# Reading a Two-Helix Binder Against a PilZ Domain

What are we trying to hold? The target is a PilZ domain-containing protein from an unclassified member of the Elusimicrobiota, and the chain shown may be one domain of it. PilZ domains are best known as bacterial sensors of the signalling molecule cyclic di-GMP.

In what follows, every structure and every effect on binding is inferred by computation; none has been observed in an experiment.

Target sequence: MSERLYDSYERKYKRASTAILLDMAPVDSLTRKSRGCIVDLSLGGMAVESETDYKMDREILLSINLPIRITGKIVRKEWNTQENLYNYGIEYTKISFFDKLRLKKYVKTLIKLLTGARS

Starting binder, 65 residues: MTEEERLFLEILGATKDFVDDLLDEKGMTYDNVDYSKFTPLERRFIERMKVRGAKAEEIYRKYSQ

Computed backbone of the complex, before any changes:
């Protein structure tokens, strides 16, 4: 049970802000759809800004605007008083093999093009 | 165009379309945004698209003929 799997806090340049549109819905309540903004994306989890109040430990269906579907669990929840948004840390629990391959390419692309670092 | 550049533009494309539609709906442009007309999340997308749009323009400009 790791709560600090992504390295966004230590790598000053790989974490360039992103604005990836995210559709969110609890897996047990599809009528509670909402939008979120992915601010940090990795192979094991993401950080998301959202206006919607989700409970800790809730499983969410995450749909990135390209057809990647991920089920993830909210493992960190904070309210950002400056921006009036929730900040969620989400750990992935289900992702298909092919969606994981696509996700890997997208994470590599975001790091390469937004941070200036070459890998 | 490299594969990485193409993927970057795909990742941003739907978000850009979303922000463009928000601004058009309110009769605004990136230069005259009245942020009081948008939710906090919408403002976040608008702000971040301004920053990320510069990278997209750089890619397009590189391949403009």
């Amino acid at each position: 049970m790791s709560e600090r799997l992504y390295d966004s806090y230590e790598r000053k340049y790989k974490r360039a802000s992103t604005a990836i549109l995210l559709d969110m819905a609890p897996v047990d309540s599809l009528t509670r759809k909402s939008r979120g903004c992915i601010v940090d994306l990795s192979l094991g989890g993401m950080a998301v800004e959202s206006e919607t109040d989700y409970k800790m430990d809730r499983e969410i269906l995450l749909s990135i605007n390209l057809p990647i579907r991920i089920t993830g669990k909210i493992v960190r929840k904070e309210w950002n008083t400056q921006e009036n948004l929730y900040n969620y840390g989400i750990e992935y629990t289900k992702i298909s093999f092919f969606d994981k391959l696509r996700l890997k390419k997208y994470v590599k692309t975001l790091i390469k093009l937004l941070t200036g670092a070459r890998s | 165009m490299t594969e990485e550049e193409r993927l970057f533009l795909e990742i941003l494309g739907a978000t850009k379309d979303f922000v463009d539609d928000l601004l058009d709906e309110k009769g605004m442009t990136y230069d005259n945004v009245d942020y009081s007309k948008f939710t906090p999340l919408e403002r976040r997308f608008i702000e971040r698209m301004k920053v990320r749009g510069a990278k997209a323009e750089e890619i397009y400009r590189k391949y403009s003929q």

Where does the binder sit? On the target, one side of the site is a helix running from K105 to L114, greasy along L110, L113 and L114 but carrying the positive charges of K105 and K112. Beside it lie strands with I20, L21, G36, C37 and V39, a loop at S17 to A19, and a negative patch made by E49, E51 and E83.

The binder answers with two helices. In the first, E4 pairs with the target's K112, while L7, F8, I11 and F18 cover greasy surface. In the second, L41 and F45 lie over the strands, R44 and R48 face the acids, and R52 reaches the S17 loop.

## Round 1: positions 8 and 14

F8 rests on the target's L113 and L114, and A14 sits near L21 and N65. What happens with F to Y at position 8 and A to P at position 14?

Prediction: the pair is predicted to bind better, and it becomes the current lead. Y8 keeps L113 but lets go of L114, and P14 makes only slight contact with L21. Nearby, the binder's E10 gains a hydrogen bond to Y106, which may help. The contacts explain the gain only in part, and the two mutations are not separated.

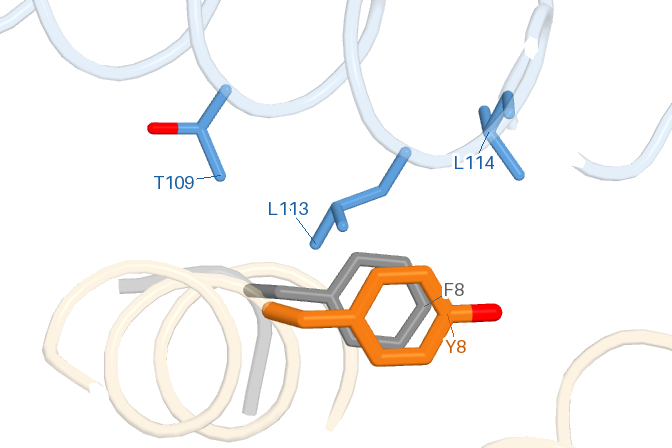
The F to Y mutation at position 8, with the old side chain in gray, the new one in orange and the target's T109, L113 and L114 in blue. In every panel, a dashed line is a polar contact in that particular model; the text goes by what most predictions agree on, which may be fewer bonds.

## Round 2: position 11

I11 sits mid-helix, against the target's I20, Y106 and L110. What if a polar side chain goes there, I to N at position 11?

Prediction: this mutation is predicted to impair binding severely, so the current lead stays. N11 touches only Y106; I20 and L110 lose their partner, and E10's hydrogen bond to Y106 disappears too. The likely reason is polarity: asparagine is a poor match for a greasy pocket.

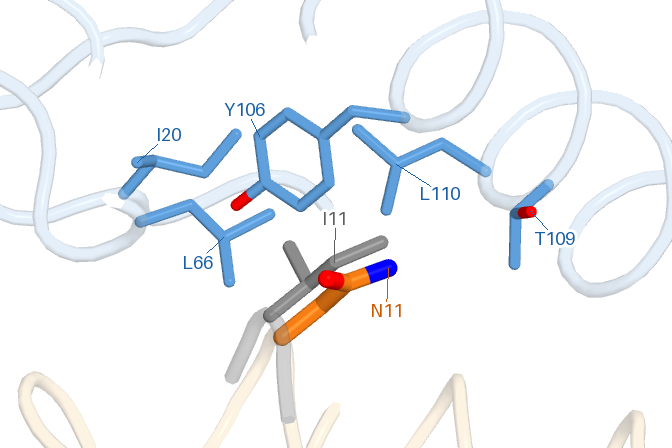
The I to N mutation at position 11, beside the target's I20, L66, Y106, T109 and L110.

## Round 3: positions 11 and 48

Could a long, charged side chain do better at the same spot? Take I to R at position 11, together with R to M at position 48, where the arginine pairs with the target's E49.

Prediction: predicted affinity falls steeply, and the current lead is kept. R11 retains only Y106. M48 gives up the salt bridge with E49 and settles against R15, A16 and A19. Charge placed on greasy surface and a lost ion pair could both contribute, but this round cannot divide the blame.

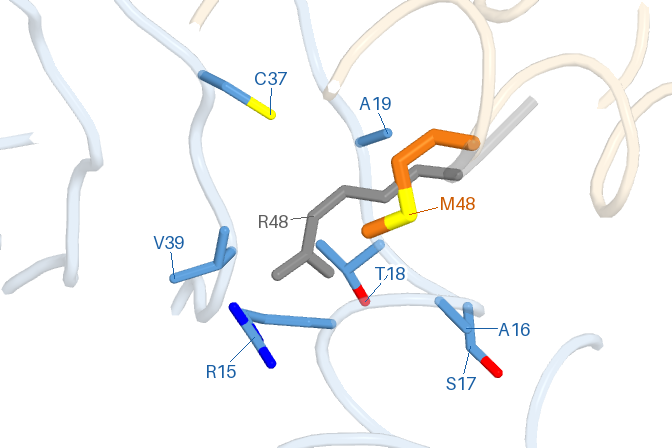
The R to M mutation at position 48, with the target's R15, A16, S17, T18, A19, C37 and V39.

## Round 4: positions 12 and 45

L12 lies at the edge of the interface, near T18, A19 and I20. F45 covers L21, G36 and C37. What do L to A at position 12 and F to Y at position 45 do together?

Prediction: the double mutant is predicted to bind worse and is set aside. A12 has no steady contact with the target. Y45 keeps L21 and C37, and its side chain gains a hydrogen bond to the backbone of G36. That extra bond evidently does not rescue the pair; the smaller, less greasy A12 may be part of the cost, though neither mutation is isolated.

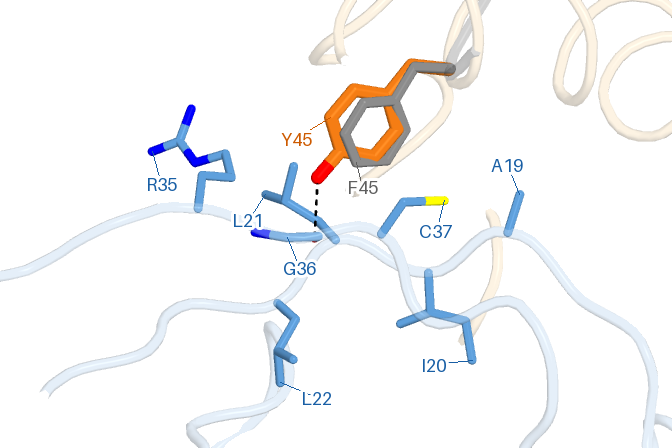
The F to Y mutation at position 45, with the target's A19, I20, L21, L22, R35, G36 and C37.

## Round 5: position 4

E4 forms a salt bridge with the target's K112. What if its charge is reversed, E to K at position 4?

Prediction: the mutation is predicted to diminish binding greatly, and the current lead stands. The whole binder shifts on the target, and K4 ends up against A117. I11 loses I20, and E10 loses its bond to Y106, while E25 picks up a salt bridge with R35. The simplest inference is charge: a lysine facing K112 repels where glutamate attracted.

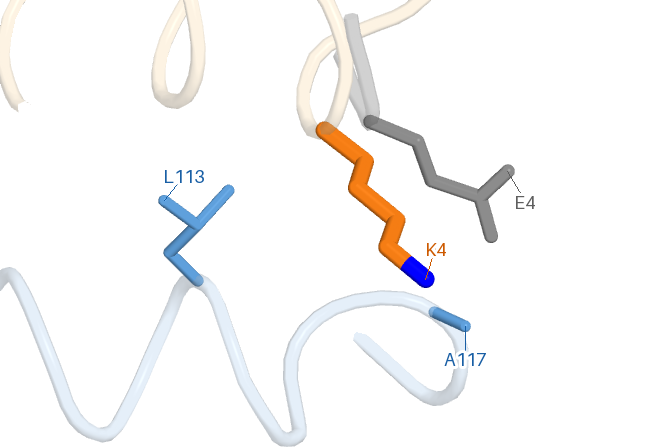
The E to K mutation at position 4, with the old binder laid onto the new pose and the target's L113 and A117 shown.

## Round 6: positions 7 and 52

L7 touches K105 and T109 on the target's helix, and R52 hydrogen-bonds S17 and lies on T18. What about L to W at position 7 with R to V at position 52?

Prediction: predicted affinity stays about level, so the current lead is unchanged. W7 spreads over R102, K105, Y106 and T109, while V52 makes only light contact with S17, T18 and A19. Perhaps the larger ring offsets what the shorter side chain gives up, but a paired test cannot show that.

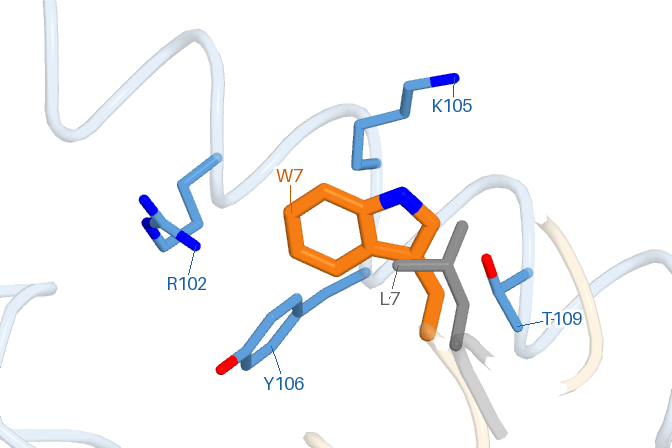
The L to W mutation at position 7, with the target's R102, K105, Y106 and T109.

## Round 7: positions 41 and 45

L41 lies on R35, E51 and L85, and its backbone hydrogen-bonds E51. What follows from L to K at position 41 combined with F to Y at position 45?

Prediction: binding is predicted to be much worse, and the current lead remains. The model finds no trustworthy placement for this binder, so there are no new contacts to interpret. F45Y also took part in the milder loss of round 4, which casts more suspicion on the lysine, a charged replacement for a greasy residue, without proving it.

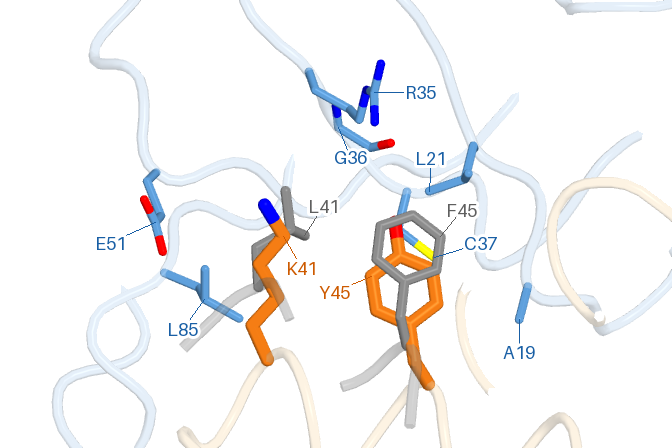
The L to K mutation at position 41 and the F to Y mutation at position 45, with the target's A19, L21, R35, G36, C37, E51 and L85.

## Round 8: position 45

Does position 45 need an aromatic ring at all? Try F to L at position 45, alone.

Prediction: no real change in predicted binding, and the current lead is retained. L45 holds C37 but loses L21 and G36. Neighbours take up some of that surface: T15 now reaches L21, and L41 reaches G36. The likely lesson is that greasy character counts for more here than the ring.

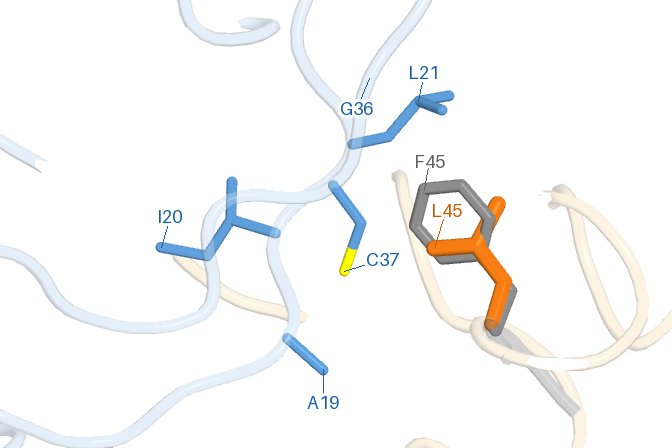
The F to L mutation at position 45, with the target's A19, I20, L21, G36 and C37.

## Round 9: position 18

F18 rests on the target's L21. What does one added hydroxyl do, F to Y at position 18?

Prediction: predicted affinity hardly moves, and the current lead stays in place. Y18 still covers L21, while R44, some distance along the binder, loses its packing against E49. The two side chains are both aromatic and similar in size, which probably explains the tie.

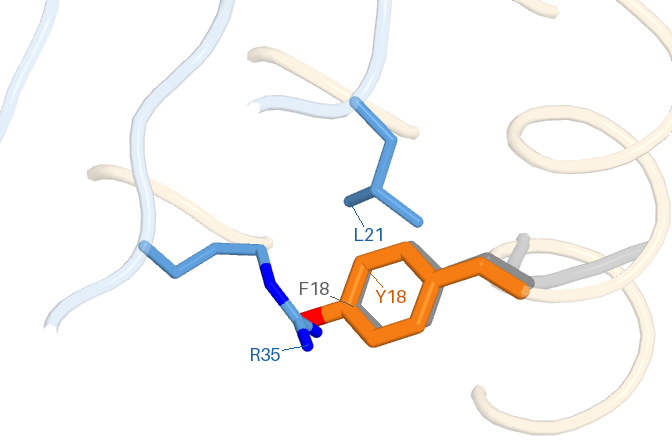
The F to Y mutation at position 18, with the target's L21 and R35.

## Round 10: positions 7 and 10

E10 makes a salt bridge with R102 and a hydrogen bond to Y106. What if its charge is removed, E to Q at position 10, along with L to F at position 7?

Prediction: the pair is predicted to impair binding and is not carried forward. F7 keeps K105 and T109 and adds Y106, yet Q10 loses both polar links and rests on L66 instead. Losing a negative charge beside R102 is a plausible cause, though F7 cannot be cleared.

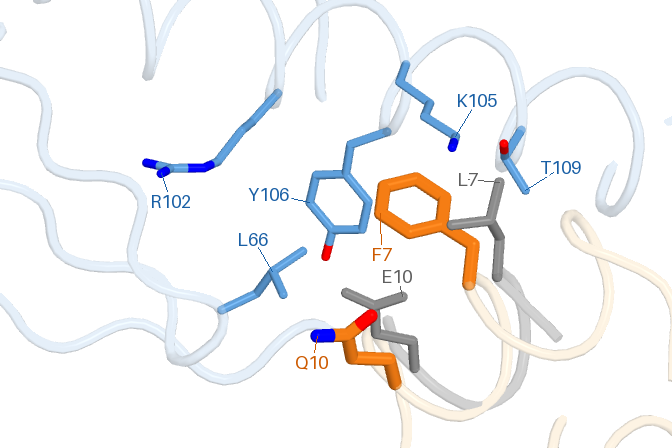
The L to F mutation at position 7 and the E to Q mutation at position 10, with the target's L66, R102, K105, Y106 and T109.

## Round 11: positions 11 and 15

T15's side chain hydrogen-bonds the backbone of A19 and L21. What happens with I to V at position 11 and T to K at position 15?

Prediction: predicted affinity falls sharply, and the current lead holds. Again the model gives no reliable placement, so the contacts cannot say why. Valine is greasy like isoleucine, only smaller; lysine brings a long charged chain. The lysine looks the more disruptive, but that is a guess from chemistry alone.

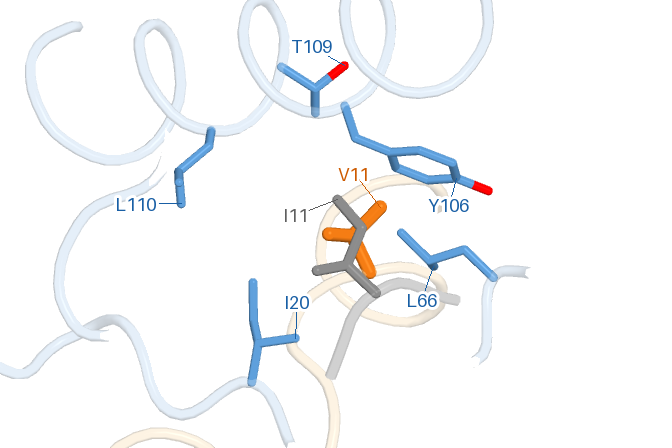
The I to V mutation at position 11, with the target's I20, L66, Y106, T109 and L110.

## Round 12: positions 45 and 47

E47 sits close to the target's E83, negative beside negative. What do E to Q at position 47 and F to I at position 45 do together?

Prediction: the pair is predicted to boost binding, and it becomes the current lead. I45 keeps L21 and C37, and M49 now rests on A19. Q47 has no steady contact, but the like-charge clash with E83 is gone, which may well help. The credit still belongs to the pair.

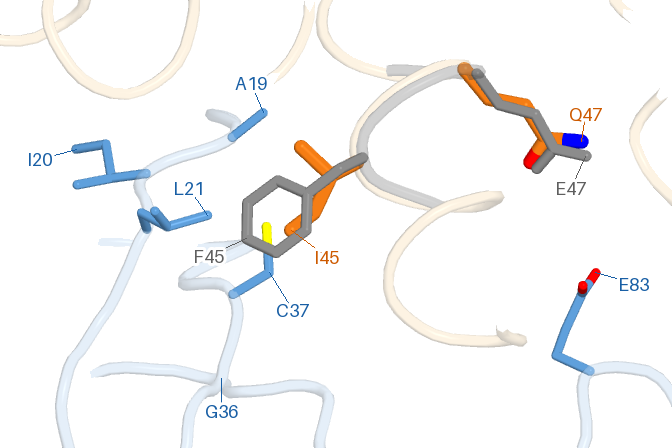
The F to I mutation at position 45 and the E to Q mutation at position 47, with the target's A19, I20, L21, G36, C37 and E83.

## Round 13: position 43

R43 forms a salt bridge with E83, and its side chain hydrogen-bonds that residue's backbone. How much is this worth? Test R to N at position 43.

Prediction: predicted binding is essentially unchanged, and the current lead stays. N43 loses every steady contact with E83. Elsewhere, T15 regains a bond to the backbone of A19, and L41 touches E49. Those small gains may compensate, but the contacts do not settle it.

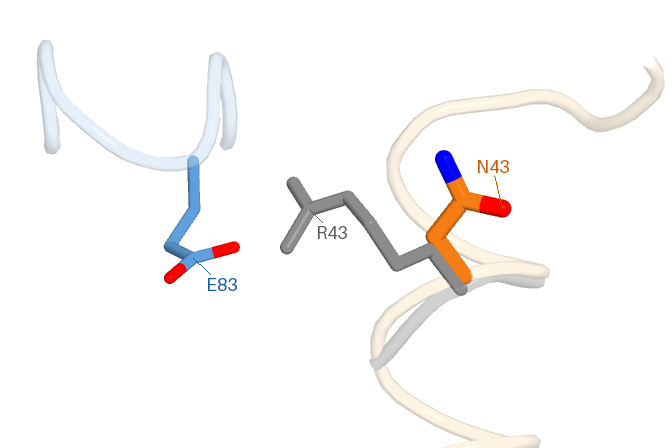
The R to N mutation at position 43, with the target's E83.

## Round 14: positions 7 and 52

Now L7 lies on Y106 and T109, and R52 on S17, T18 and L114. What of L to Y at position 7 with R to H at position 52?

Prediction: this double mutant is predicted to bind worse, so the current lead is kept. Y7 moves to L110 and L113 and hydrogen-bonds T18. H52 keeps only a faint touch on S17. E4 loses its salt bridge with K112, a probable part of the cost, whichever mutation provokes it.

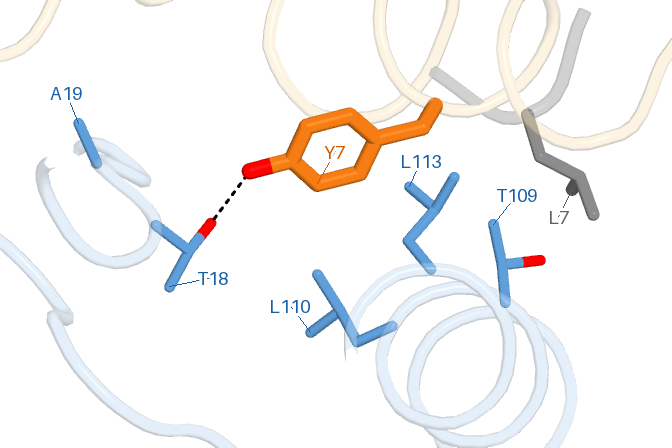
The L to Y mutation at position 7, with the old binder laid onto the new pose and the target's T18, A19, T109, L110 and L113 shown.

## Round 15: position 52

What if position 52 becomes large and greasy instead, R to F, with nothing else altered?

Prediction: predicted affinity rises, and this mutation joins the current lead. F52 gives up the hydrogen bond to S17 but covers S17, T18, A19 and L114. R48 loses its salt bridge with E49, while its side chain now bonds S17 and the backbone of V39. The likely reason is that a broad aromatic ring suits A19 and L114 better than a charged chain does.

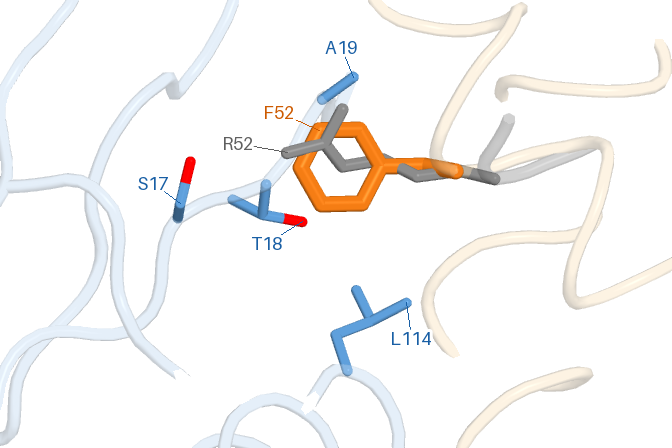
The R to F mutation at position 52, with the target's S17, T18, A19 and L114.

## Round 16: position 49

M49 rests on A19. Would an aromatic ring serve here as well, M to Y at position 49?

Prediction: the mutation is predicted to impair binding badly, and the current lead stands. Y49 has little hold on A19. T15 loses I20 and L21, and L7 loses Y106. A plausible inference is size: the bulky ring does not fit where the flexible methionine did.

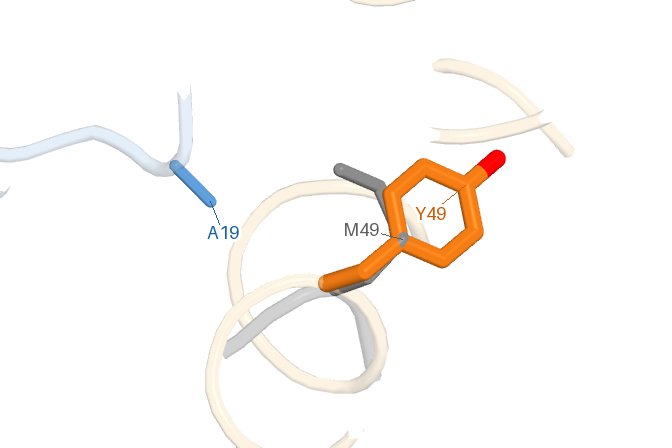
The M to Y mutation at position 49, with the target's A19.

## Round 17: positions 7 and 41

What do L to Y at position 7 and L to N at position 41 do together?

Prediction: the pair is predicted to bind much worse, and the current lead is unchanged. Y7 keeps Y106 and T109 and adds K105. N41 holds E51 and bonds the backbone of R35, but it loses its packing on G36 and L85. Polar asparagine in a greasy place is the likelier culprit, though not an isolated one.

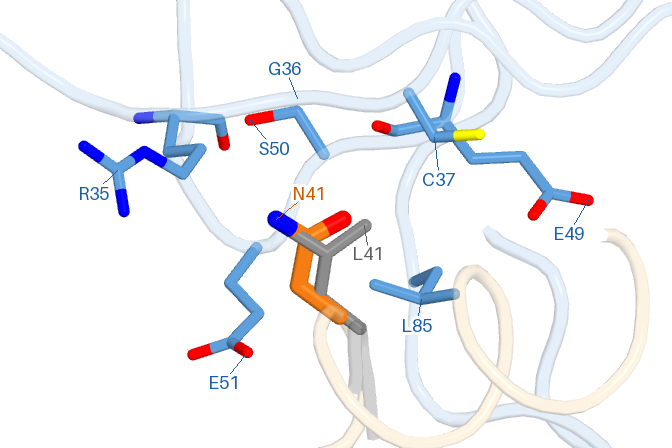
The L to N mutation at position 41, with the target's R35, G36, C37, E49, S50, E51 and L85.

## Round 18: positions 7 and 49

And if both side chains shrink, L to V at position 7 and M to A at position 49?

Prediction: predicted affinity falls, and the current lead is retained. V7 still meets K105, Y106 and T109, but A49 only grazes A19. T15 moves onto A19, leaving I20 and L21. Lost greasy bulk at position 49 may explain this, with V7's share unknown.

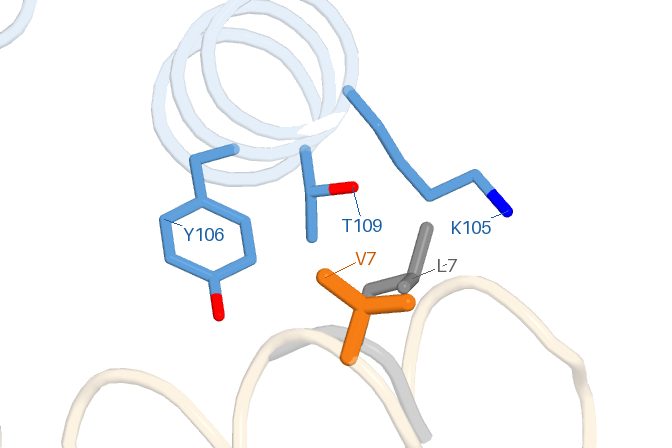
The L to V mutation at position 7, with the target's K105, Y106 and T109.

## Where the design ends up

The best design is the lead set in round 15. It carries F8Y, A14P, F45I, E47Q and R52F, and it is predicted to bind much better than the starting binder.

Final binder: MTEEERLYLEILGPTKDFVDDLLDEKGMTYDNVDYSKFTPLERRIIQRMKVFGAKAEEIYRKYSQ

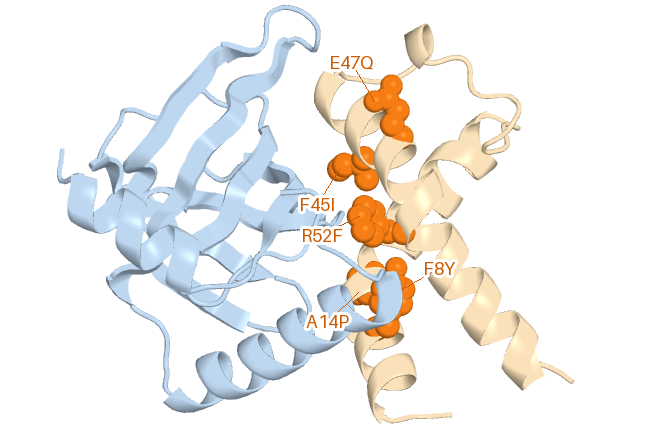
The whole final complex, with the target in pale blue, the binder in pale orange and the side chains that differ from the start as orange spheres.

## What this target wants from a binder

What do the predictions favor? At position 4, an acid facing K112: reversing the charge, tested alone, is very costly. At position 11, a large greasy side chain against I20, Y106 and L110. Asparagine alone fails there by a wide margin, and arginine and valine also fall far in paired tests.

At position 41, they favor keeping leucine, since lysine and asparagine both appear in steep losses, each with a partner mutation. Position 45 accepts greasy side chains without a ring: leucine holds level alone, and isoleucine improves matters alongside E47Q. Tyrosine there appears only in losing pairs.

Position 52 favors phenylalanine over the S17 to A19 loop and L114, the clearest single gain. Position 49 favors methionine; tyrosine alone is much worse, and alanine falls in a pair. At position 7, no replacement for leucine improves the prediction, though none was tried alone.

Some places are forgiving. Position 18 takes phenylalanine or tyrosine, and position 43 can lose its arginine at little predicted cost. Near E83, removing a negative charge at position 47 looks sensible, but that rests on a paired result, as does the benefit of Y8 with P14.

What should be avoided, then? Polar or charged side chains over the greasy patches, positive charge facing K112, and bulk at position 49.